The surface this antibody covered was a small sheet of strands and its surrounding loops, with a hydrophobic patch under the heavy chain and a group of charged side chains under the light chain. It belongs to our target, the PRC barrel domain of ribosome maturation factor RimM from Photobacterium profundum.

The target sequence: GEEFYWRELYGMSVVTTEGYDLGKVTDILETGSNDVLVVKANLKDAFGQKERLIPFLDEQVIKSIDRTAQRIEVDWDPGF

The starting antibody Fv: VH: QVQLQESGPGLVKPSETLSLTCTVSGFSVTGSQLHWVRQAPGKGLEWLGVILGNYVAIYNTPFTSRLTISVDTSKNQFSLKLSSVTAADTAVYYCAREIQGVFDHWGQGTLVTVSS VL: EIVLTQSPDFQSVTPKEKVTITCRASQSVDDFLHWYQQKPDQSPKLLIKHASTLASGIPSRFSGSGSGTDFTLTINSLEAEDAATYYCQQSSRGLFTFGQGTKLEIK

Predicted complex (target, then binder):
């Protein structure tokens, strides 16, 4: 189910469609509608971010999930 | 130049819906994390929820069944609706902008009284 | 839910004295802990961000320290204008909570 799916996302790298590494998934917030990825930013993040909240919106935000590469590709502004 | 301003009725009857709007200037609602926080008279600050641009809202657990936060991008506003209010919902309501976990700008606050 | 517990709830203090206010989190919030000052009939004002970083325009008599679960706000030489209620706030993992507040009054 959803619980099984969410456990597989922990620790995955989150990279924008433009190639920017946003960090790694450390938690998932359940909101009653679309869930939200909690992404811990890398040290020395170029946008000064420490943590990002990325809505799990298929197609709009989440572009692909590669379980082999442990990578989530997102359409996301790193400065948001 | 960054400003937030709450507006809406100051008196709401029990069981009705409390509805507030925050008008922002100096920045765009679509690029921002915008919050509602309230403070009952003589009490502390209570976080209600956040809207992430025009994507999704995250609500504090006690309010998930009654609270809706939404944006109007054409007016650069975001709003709060709290249904089925009681006297316990009487409070000063603040809108606030968050940057990396901190509330760096707050509106002036608006008192909403729930009374028959 | 992460609960923030401040101590003391209330303190009456003499000008020029050092004041220490603590905030304890029910689980680790790393350094995602922030402090605000609120005077009567005013919006809260940011003092300290991320445990120890002084916000722009805040006098150097204010300082913050701590990480994880135990945090401290210090006012090194209290001034009359510092009479206010102080709140800690955490932002770890996308959920936000405030401490119950600490009210400081001038003797």
């Amino acid at each position: 189910g959803e619980e099984f799916y969410w456990r597989e996302l922990y620790g995955m790298s989150v990279v924008t469609t433009e190639g920017y590494d946003l960090g790694k998934v450390t938690d998932i917030l359940e909101t009653g509608s679309n869930d939200v990825l909690v992404v811990k930013a890398n040290l020395k993040d170029a946008f000064g971010q420490k943590e990002r909240l990325i809505p799990f919106l298929d197609e709009q935000v989440i572009k692909s999930i590669d379980r082999t590469a442990q990578r989530i590709e997102v359409d996301w502004d790193p400065g948001f | 130049q960054v400003q937030l301003q709450e507006s809406g009725p100051g008196l709401v009857k029990p069981s009705e819906t409390l509805s507030l709007t925050c008008t922002v200037s100096g920045f765009s609602v679509t690029g921002s994390q915008l919050h509602w926080v309230r403070q009952a008279p003589g009490k502390g600050l209570e976080w209600l929820g956040v809207i992430l641009g025009n994507y999704v809202a995250i609500y504090n657990t006690p309010f998930t069944s009654r609270l809706t936060i939404s944006v109007d991008t054409s007016k650069n506003q975001f709003s709060l609706k709290l249904s089925s209010v009681t006297a316990a919902d009487t409070a000063v309501y603040y809108c606030a902008r968050e940057i990396q976990g901190v509330f760096d700008h707050w509106g002036q606050g608006t008192l909403v009284t729930v009374s028959s | 839910e992460i609960v923030l517990t401040q101590s003391p709830d209330f303190q009456s203090v003499t000008p020029k004295e050092k004041v220490t206010i603590t905030c304890r989190a029910s689980q680790s919030v790393d350094d995602f802990l922030h402090w605000y000052q609120q005077k009567p009939d005013q919006s809260p004002k940011l003092l300290i961000k991320h445990a120890s970083t002084l916000a722009s325009g805040i006098p150097s008599r204010f300082s913050g320290s701590g990480s994880g679960t135990d945090f401290t706000l210090t006012i090194n030489s209290l001034e009359a204008e510092d009479a206010a209620t102080y709140y800690c706030q955490q932002s770890s993992r996308g959920l936000f909570t405030f401490g119950q507040g600490t009210k400081l009054e001038i003797k």

Numbering runs sequentially along each chain. I will label antibody residues heavy-chain or light-chain, and unlabelled residues are the target's. Every structure, and every verdict on whether binding rose, fell or held, came from computation rather than measurement.

At the start, heavy-chain Y55 lay against P55, L57, V61 and W76, while heavy-chain Q33 and heavy-chain L52 met F80. On the charged side, light-chain D31 paired with K50 and light-chain R93 with D27. Each mutant was built on, and compared with, the best design so far, which I will call the baseline.

## Heavy-chain S32Y+L52Q+V56G+A57T

This mutant looked like a worse binder than the baseline in the prediction. Heavy-chain L52 had rested against L53 and F80, whereas glutamine hydrogen-bonded to the L53 backbone. Glycine at heavy-chain 56 gave up the valine's packing against P55. The threonine added hydrogen bonds to S33 and N34, and the new tyrosine only grazed F80, as serine had.

Nearby, heavy-chain Y55 gained hydrogen bonds but lost its packing with P55, L57 and V61. Polar contacts apparently did not repay the lost hydrophobic ones, although we cannot blame any one substitution.

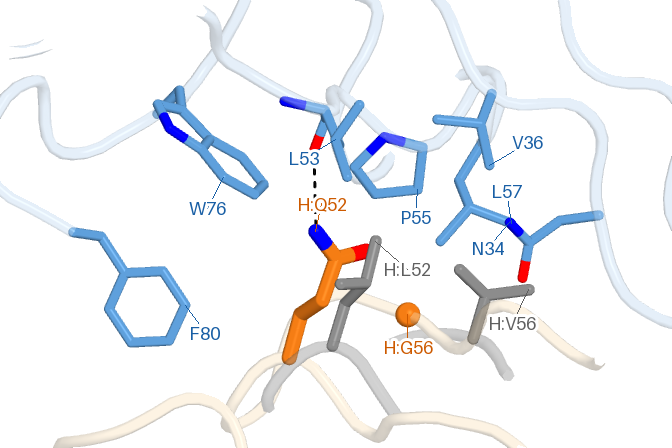
Heavy-chain L52Q+V56G near L53, P55, L57 and F80, with old side chains gray, new ones orange and target residues blue. Throughout, dashed lines are the polar contacts of just the one model drawn; only those that persist from model to model count as bonds in the text.

## Light-chain R93M

Here we examined light-chain R93M, and predicted binding was diminished. In CDR-L3, the arginine had packed against D27 and V38, formed a salt bridge with D27 and made a backbone hydrogen bond to E51. Methionine kept only the packing with D27. It is long and flexible but uncharged, which suggests that the charge mattered. The arginine stayed.

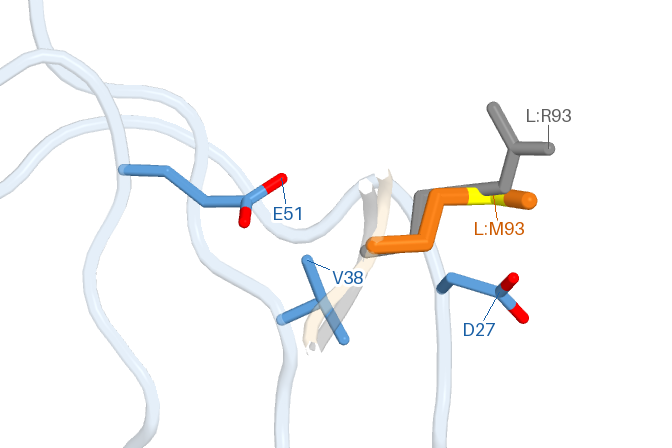
Light-chain R93M beside D27, V38 and E51.

## Heavy-chain G31W+I58F

After heavy-chain G31W+I58F, the computed affinity was lower. Tryptophan in CDR-H1 leaned on F80, which glycine had hardly reached, and phenylalanine in CDR-H2 added T31 to the isoleucine's contacts with L29 and V36. However, heavy-chain Q33 and heavy-chain L52 both lost F80. The large rings may have displaced existing packing, and neither was kept.

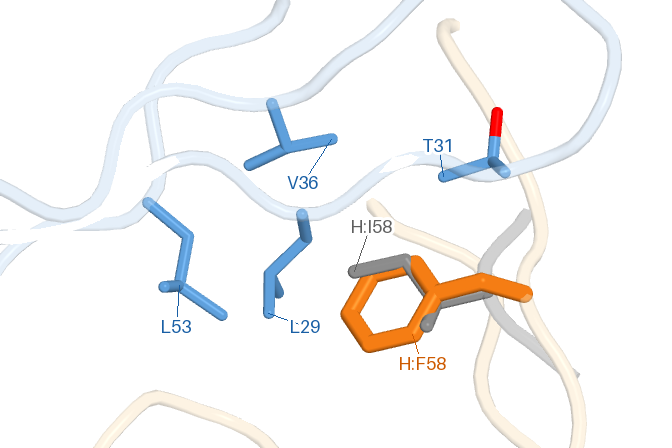
Heavy-chain I58F among L29, T31, V36 and L53.

## Heavy-chain V56I

Heavy-chain V56I was predicted to make the antibody slightly more potent at binding. The valine in CDR-H2 had packed against P55, and isoleucine, one carbon larger, also reached N34 and V36. Meanwhile heavy-chain I58 let go of V36, a trade that may explain why the gain was small. This mutant became the baseline.

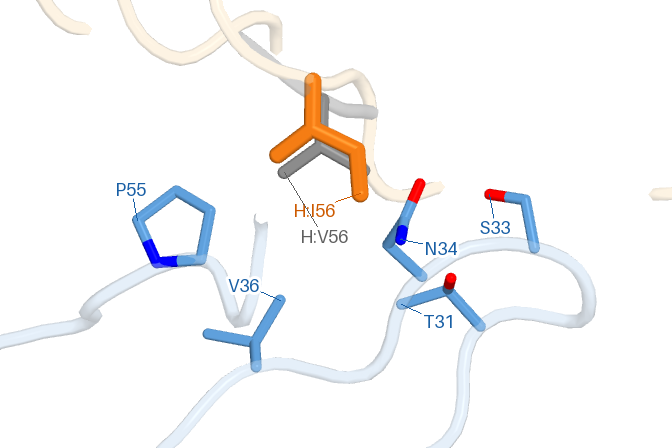
Heavy-chain V56I beside N34, V36 and P55.

## Heavy-chain T30W

The heavy-chain T30W mutant was modelled as a far worse binder than the baseline. Threonine in CDR-H1 had just brushed F80, and tryptophan found no stable contact with the target. Heavy-chain I58 also shifted from L29 to V36. These small changes do not explain so large a drop, though the loop may have accommodated the bulky ring poorly.

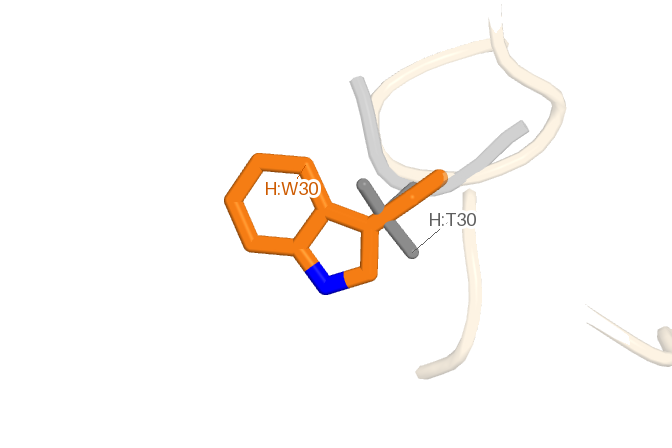
Heavy-chain T30W, with no target residue close enough to draw.

## Heavy-chain T30S+Q33P+I56V + light-chain S92F

Here we examined these substitutions together, and predicted binding was essentially unaffected. Proline at heavy-chain 33 sat against F80 as glutamine had. Heavy-chain 30 stayed at the fringe of F80, and light-chain 92 at the fringe of E51. Valine kept P55 but lost N34 and V36, while heavy-chain Q100 gained a hydrogen bond to the G48 backbone. Gains and losses may have cancelled, and the baseline stood.

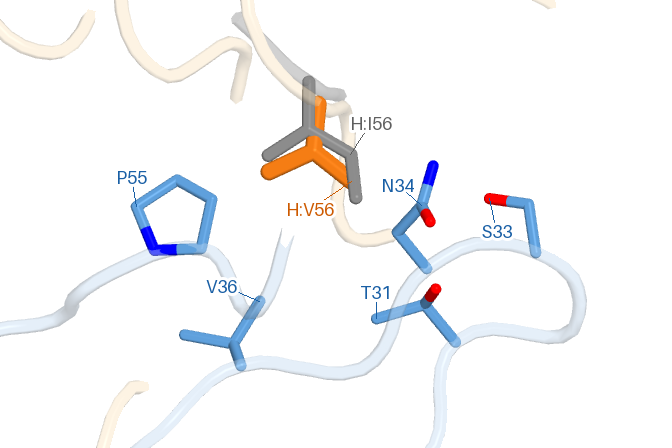
Heavy-chain I56V beside N34, V36 and P55.

## Heavy-chain I58H + light-chain S92K

After this pair of substitutions, the predicted affinity was far lower. Heavy-chain I58 had lain against L29, and light-chain S92 had lightly touched E51. The mutant could not be placed reliably on the target, so I have no new contacts to describe. A polar histidine may have suited the hydrophobic L29 poorly, but the lysine could also have been responsible. Both were dropped.

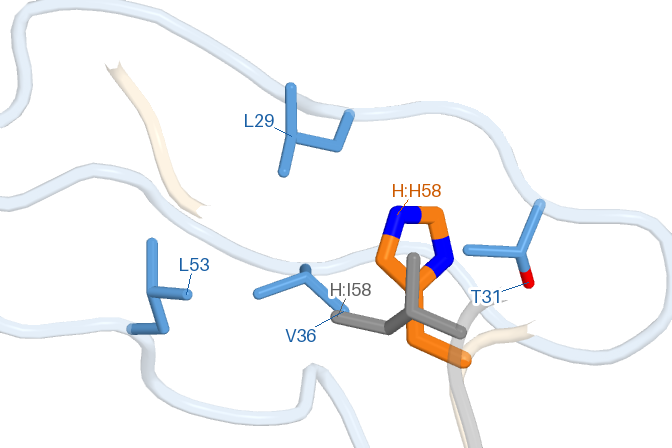
Heavy-chain I58H with L29, T31, V36 and L53.

## Heavy-chain G31N

Heavy-chain G31N was expected to leave the antibody about as potent a binder as the baseline. Glycine had skimmed F80, and asparagine skimmed both D77 and F80. Elsewhere, heavy-chain Y55 lost its packing with F80, and heavy-chain I58 exchanged L29 for V36. A modest polar side chain on this rim seemed to matter little, and the baseline was unchanged.

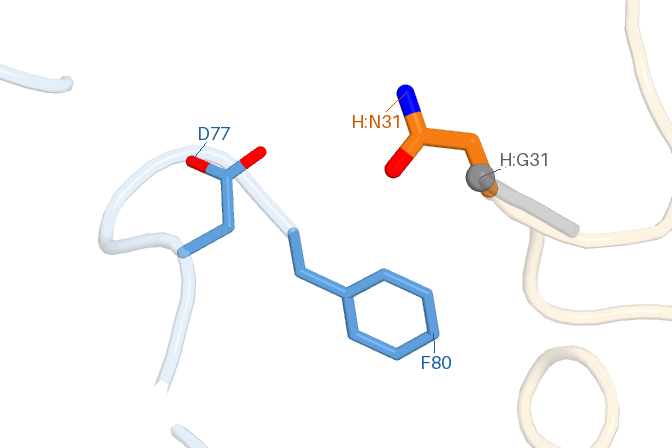
Heavy-chain G31N near D77 and F80.

## Heavy-chain G31S+Q33L+I56V + light-chain A55V

In the prediction, this mutant looked neither better nor worse than the baseline. Serine at heavy-chain 31 closed in on F80, while leucine at heavy-chain 33 drew away from it. Valine at heavy-chain 56 met T31 in place of N34, V36 and P55, and light-chain 55 stayed off the interface. A new salt bridge between light-chain D30 and K40 perhaps offset packing lost elsewhere at F80 and D27. Nothing was carried forward.

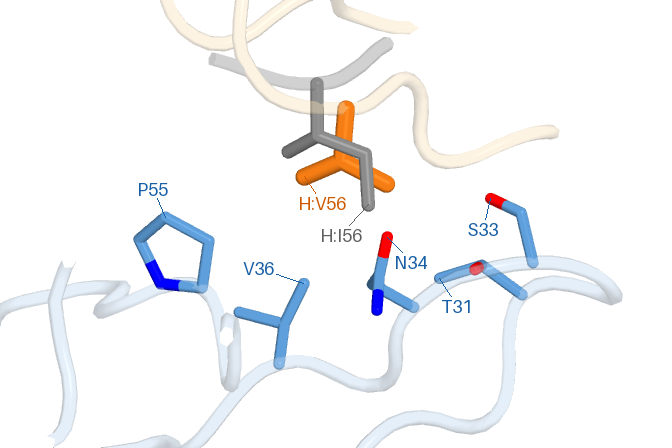
Heavy-chain I56V near T31, N34, V36 and P55.

## Heavy-chain G31N+Q33P+N54P + light-chain L95R

Here we examined this combination, and computed binding was enhanced. In CDR-L3, light-chain L95 had packed against L29. Arginine preserved that contact and added a hydrogen bond to the E30 backbone, as a long aliphatic stem with a polar tip can. Heavy-chain P33 retained the contact with F80, heavy-chain N31 only grazed it, and heavy-chain 54 had no lasting target contact before or after. Heavy-chain Q100 gained a hydrogen bond to the G48 backbone.

The arginine is a tempting explanation, but the prolines may also have stiffened their loops. Only heavy-chain G31N had been tried alone, with little effect. The whole set went into the new baseline.

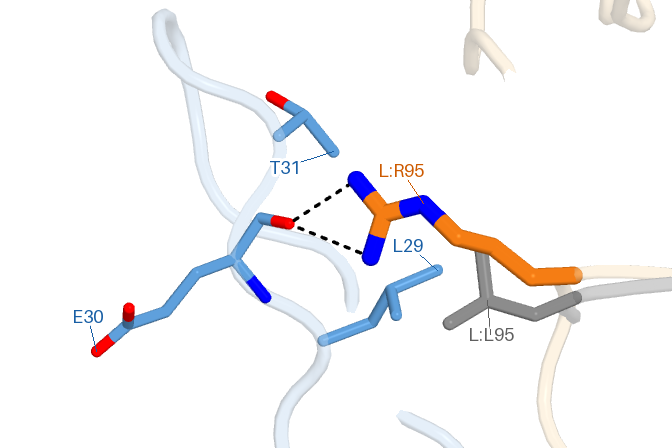
Light-chain L95R beside L29, E30 and T31.

## Heavy-chain I56V + light-chain A55E

After these substitutions, the modelled affinity was lower. In this baseline heavy-chain I56 covered T31, N34, V36 and P55, and valine held only V36 and P55. Both heavy-chain I58 and light-chain R95 lost their packing with L29. The glutamate in CDR-L2, like the alanine, made no consistent contact, so any effect of its charge was presumably indirect. The thinner packing may account for the decline, and the baseline stood.

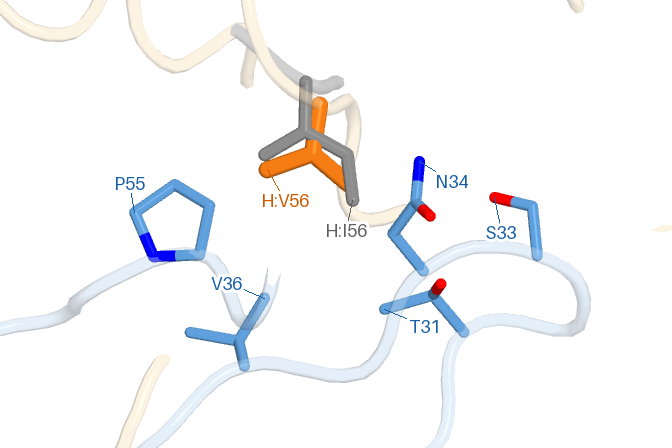
Heavy-chain I56V with T31, N34, V36 and P55.

## Heavy-chain I56V + light-chain F32L

This pair was predicted to render the antibody more potent at binding. This time valine kept all of the isoleucine's partners: T31, N34, V36 and P55. In CDR-L1, leucine lay against K50 and E51 just as phenylalanine had. Heavy-chain Q100 gained packing with G48, although L29 again lost packing partners.

The contacts do not clearly explain the gain. Since isoleucine had earlier been slightly favored over valine, the smaller light-chain residue is the likelier contributor, but it was never tested alone. Both substitutions entered the baseline.

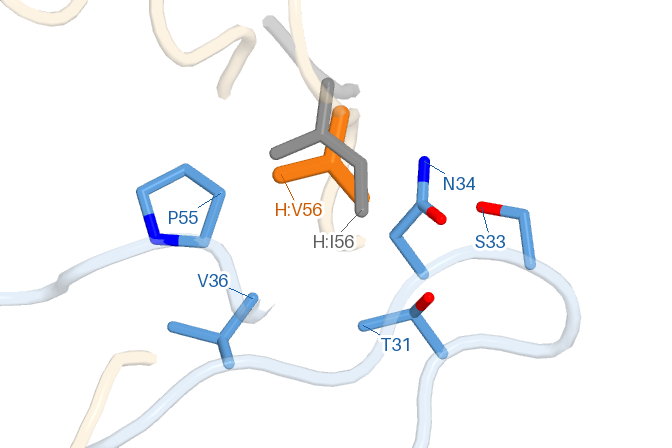
Heavy-chain I56V among T31, S33, N34, V36 and P55.

## Heavy-chain T30S + light-chain S92Y

This mutant looked, by computation, like a worse binder than the baseline. Before and after, heavy-chain 30 made only glancing contact with F80, as did light-chain 92 with E51. The differences lay elsewhere: despite some new contacts, heavy-chain Y55 lost V61, and light-chain R95 lost its hydrogen bond to E30. The cost may therefore have been indirect, and neither substitution was kept.

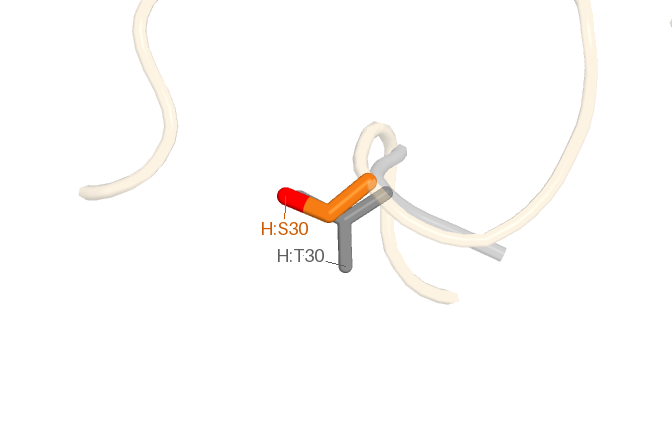
Heavy-chain T30S, with no target residue near enough to be shown.

## Heavy-chain S32W+V56L+Q100N + light-chain R93W

Here we examined these substitutions as a group, and predicted binding was greatly diminished. Tryptophan at light-chain 93 spread over T26, D27 and V38 and kept the backbone hydrogen bond to E51, but could not form the salt bridge with D27. Leucine at heavy-chain 56 lost T31 and N34. In CDR-H3, asparagine shifted the glutamine's hydrogen bond from the backbone of F47 to that of G48, and its packing from G48 to Q49. Heavy-chain 32 still hardly reached F80.

The missing salt bridge echoed light-chain R93M, although the other substitutions may have shared the blame. The baseline stood.

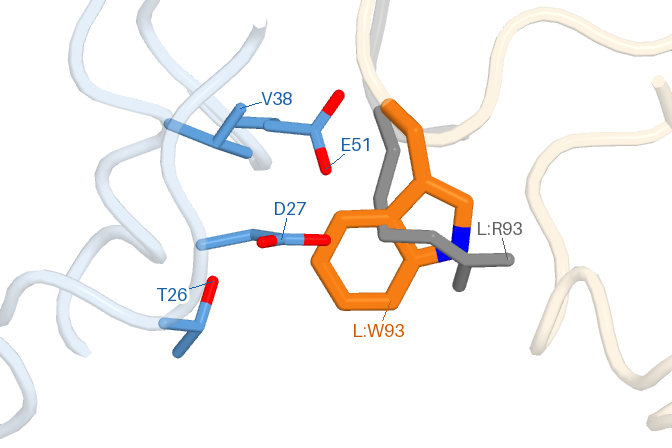
Light-chain R93W beside T26, D27, V38 and E51.

## What the target asked of a binder

The best design overall carried heavy-chain G31N+Q33P+N54P and light-chain F32L+L95R, with heavy-chain 56 back at valine. It was predicted to bind far better than the start, and its interface was modelled with confidence.

Its sequence: VH: QVQLQESGPGLVKPSETLSLTCTVSGFSVTNSPLHWVRQAPGKGLEWLGVILGPYVAIYNTPFTSRLTISVDTSKNQFSLKLSSVTAADTAVYYCAREIQGVFDHWGQGTLVTVSS VL: EIVLTQSPDFQSVTPKEKVTITCRASQSVDDLLHWYQQKPDQSPKLLIKHASTLASGIPSRFSGSGSGTDFTLTINSLEAEDAATYYCQQSSRGRFTFGQGTKLEIK

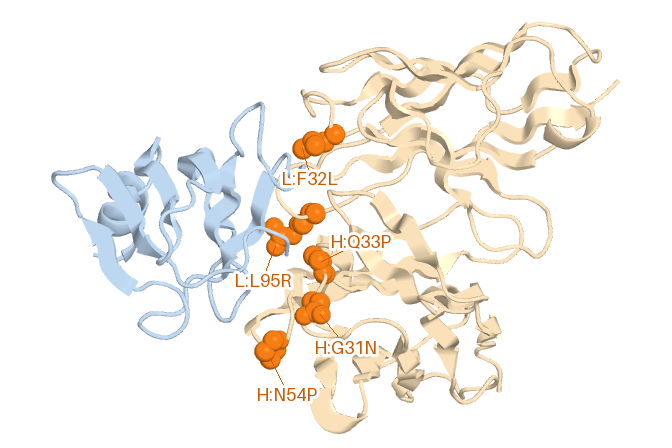
The whole final complex, with the target pale blue, the antibody pale orange and side chains that differ from the start as orange spheres.

On the hydrophobic patch, the predictions favored close nonpolar packing. The best design had tyrosine at heavy-chain 55 against P55, L57, Q60, V61 and W76, with heavy-chain L52 and heavy-chain P33 against F80. Heavy-chain 56 did best with a beta-branched side chain, valine or isoleucine depending on the background.

On the charged side, they favored complementary charges: light-chain R93 with D27, light-chain D30 with K40, and light-chain D31 with K50. Light-chain L32 lay along K50 and E51, while long hydrogen-bonding side chains, light-chain R95 and heavy-chain Q100, reached the backbone at E30 and F47.

The predictions argued most directly against removing the charge at light-chain 93 and against tryptophan at heavy-chain 30. More tentatively, because these came in combinations, they disfavored polar replacements at heavy-chain 52 and 58, glycine or leucine at heavy-chain 56, and large rings at heavy-chain 31, 32 and 58.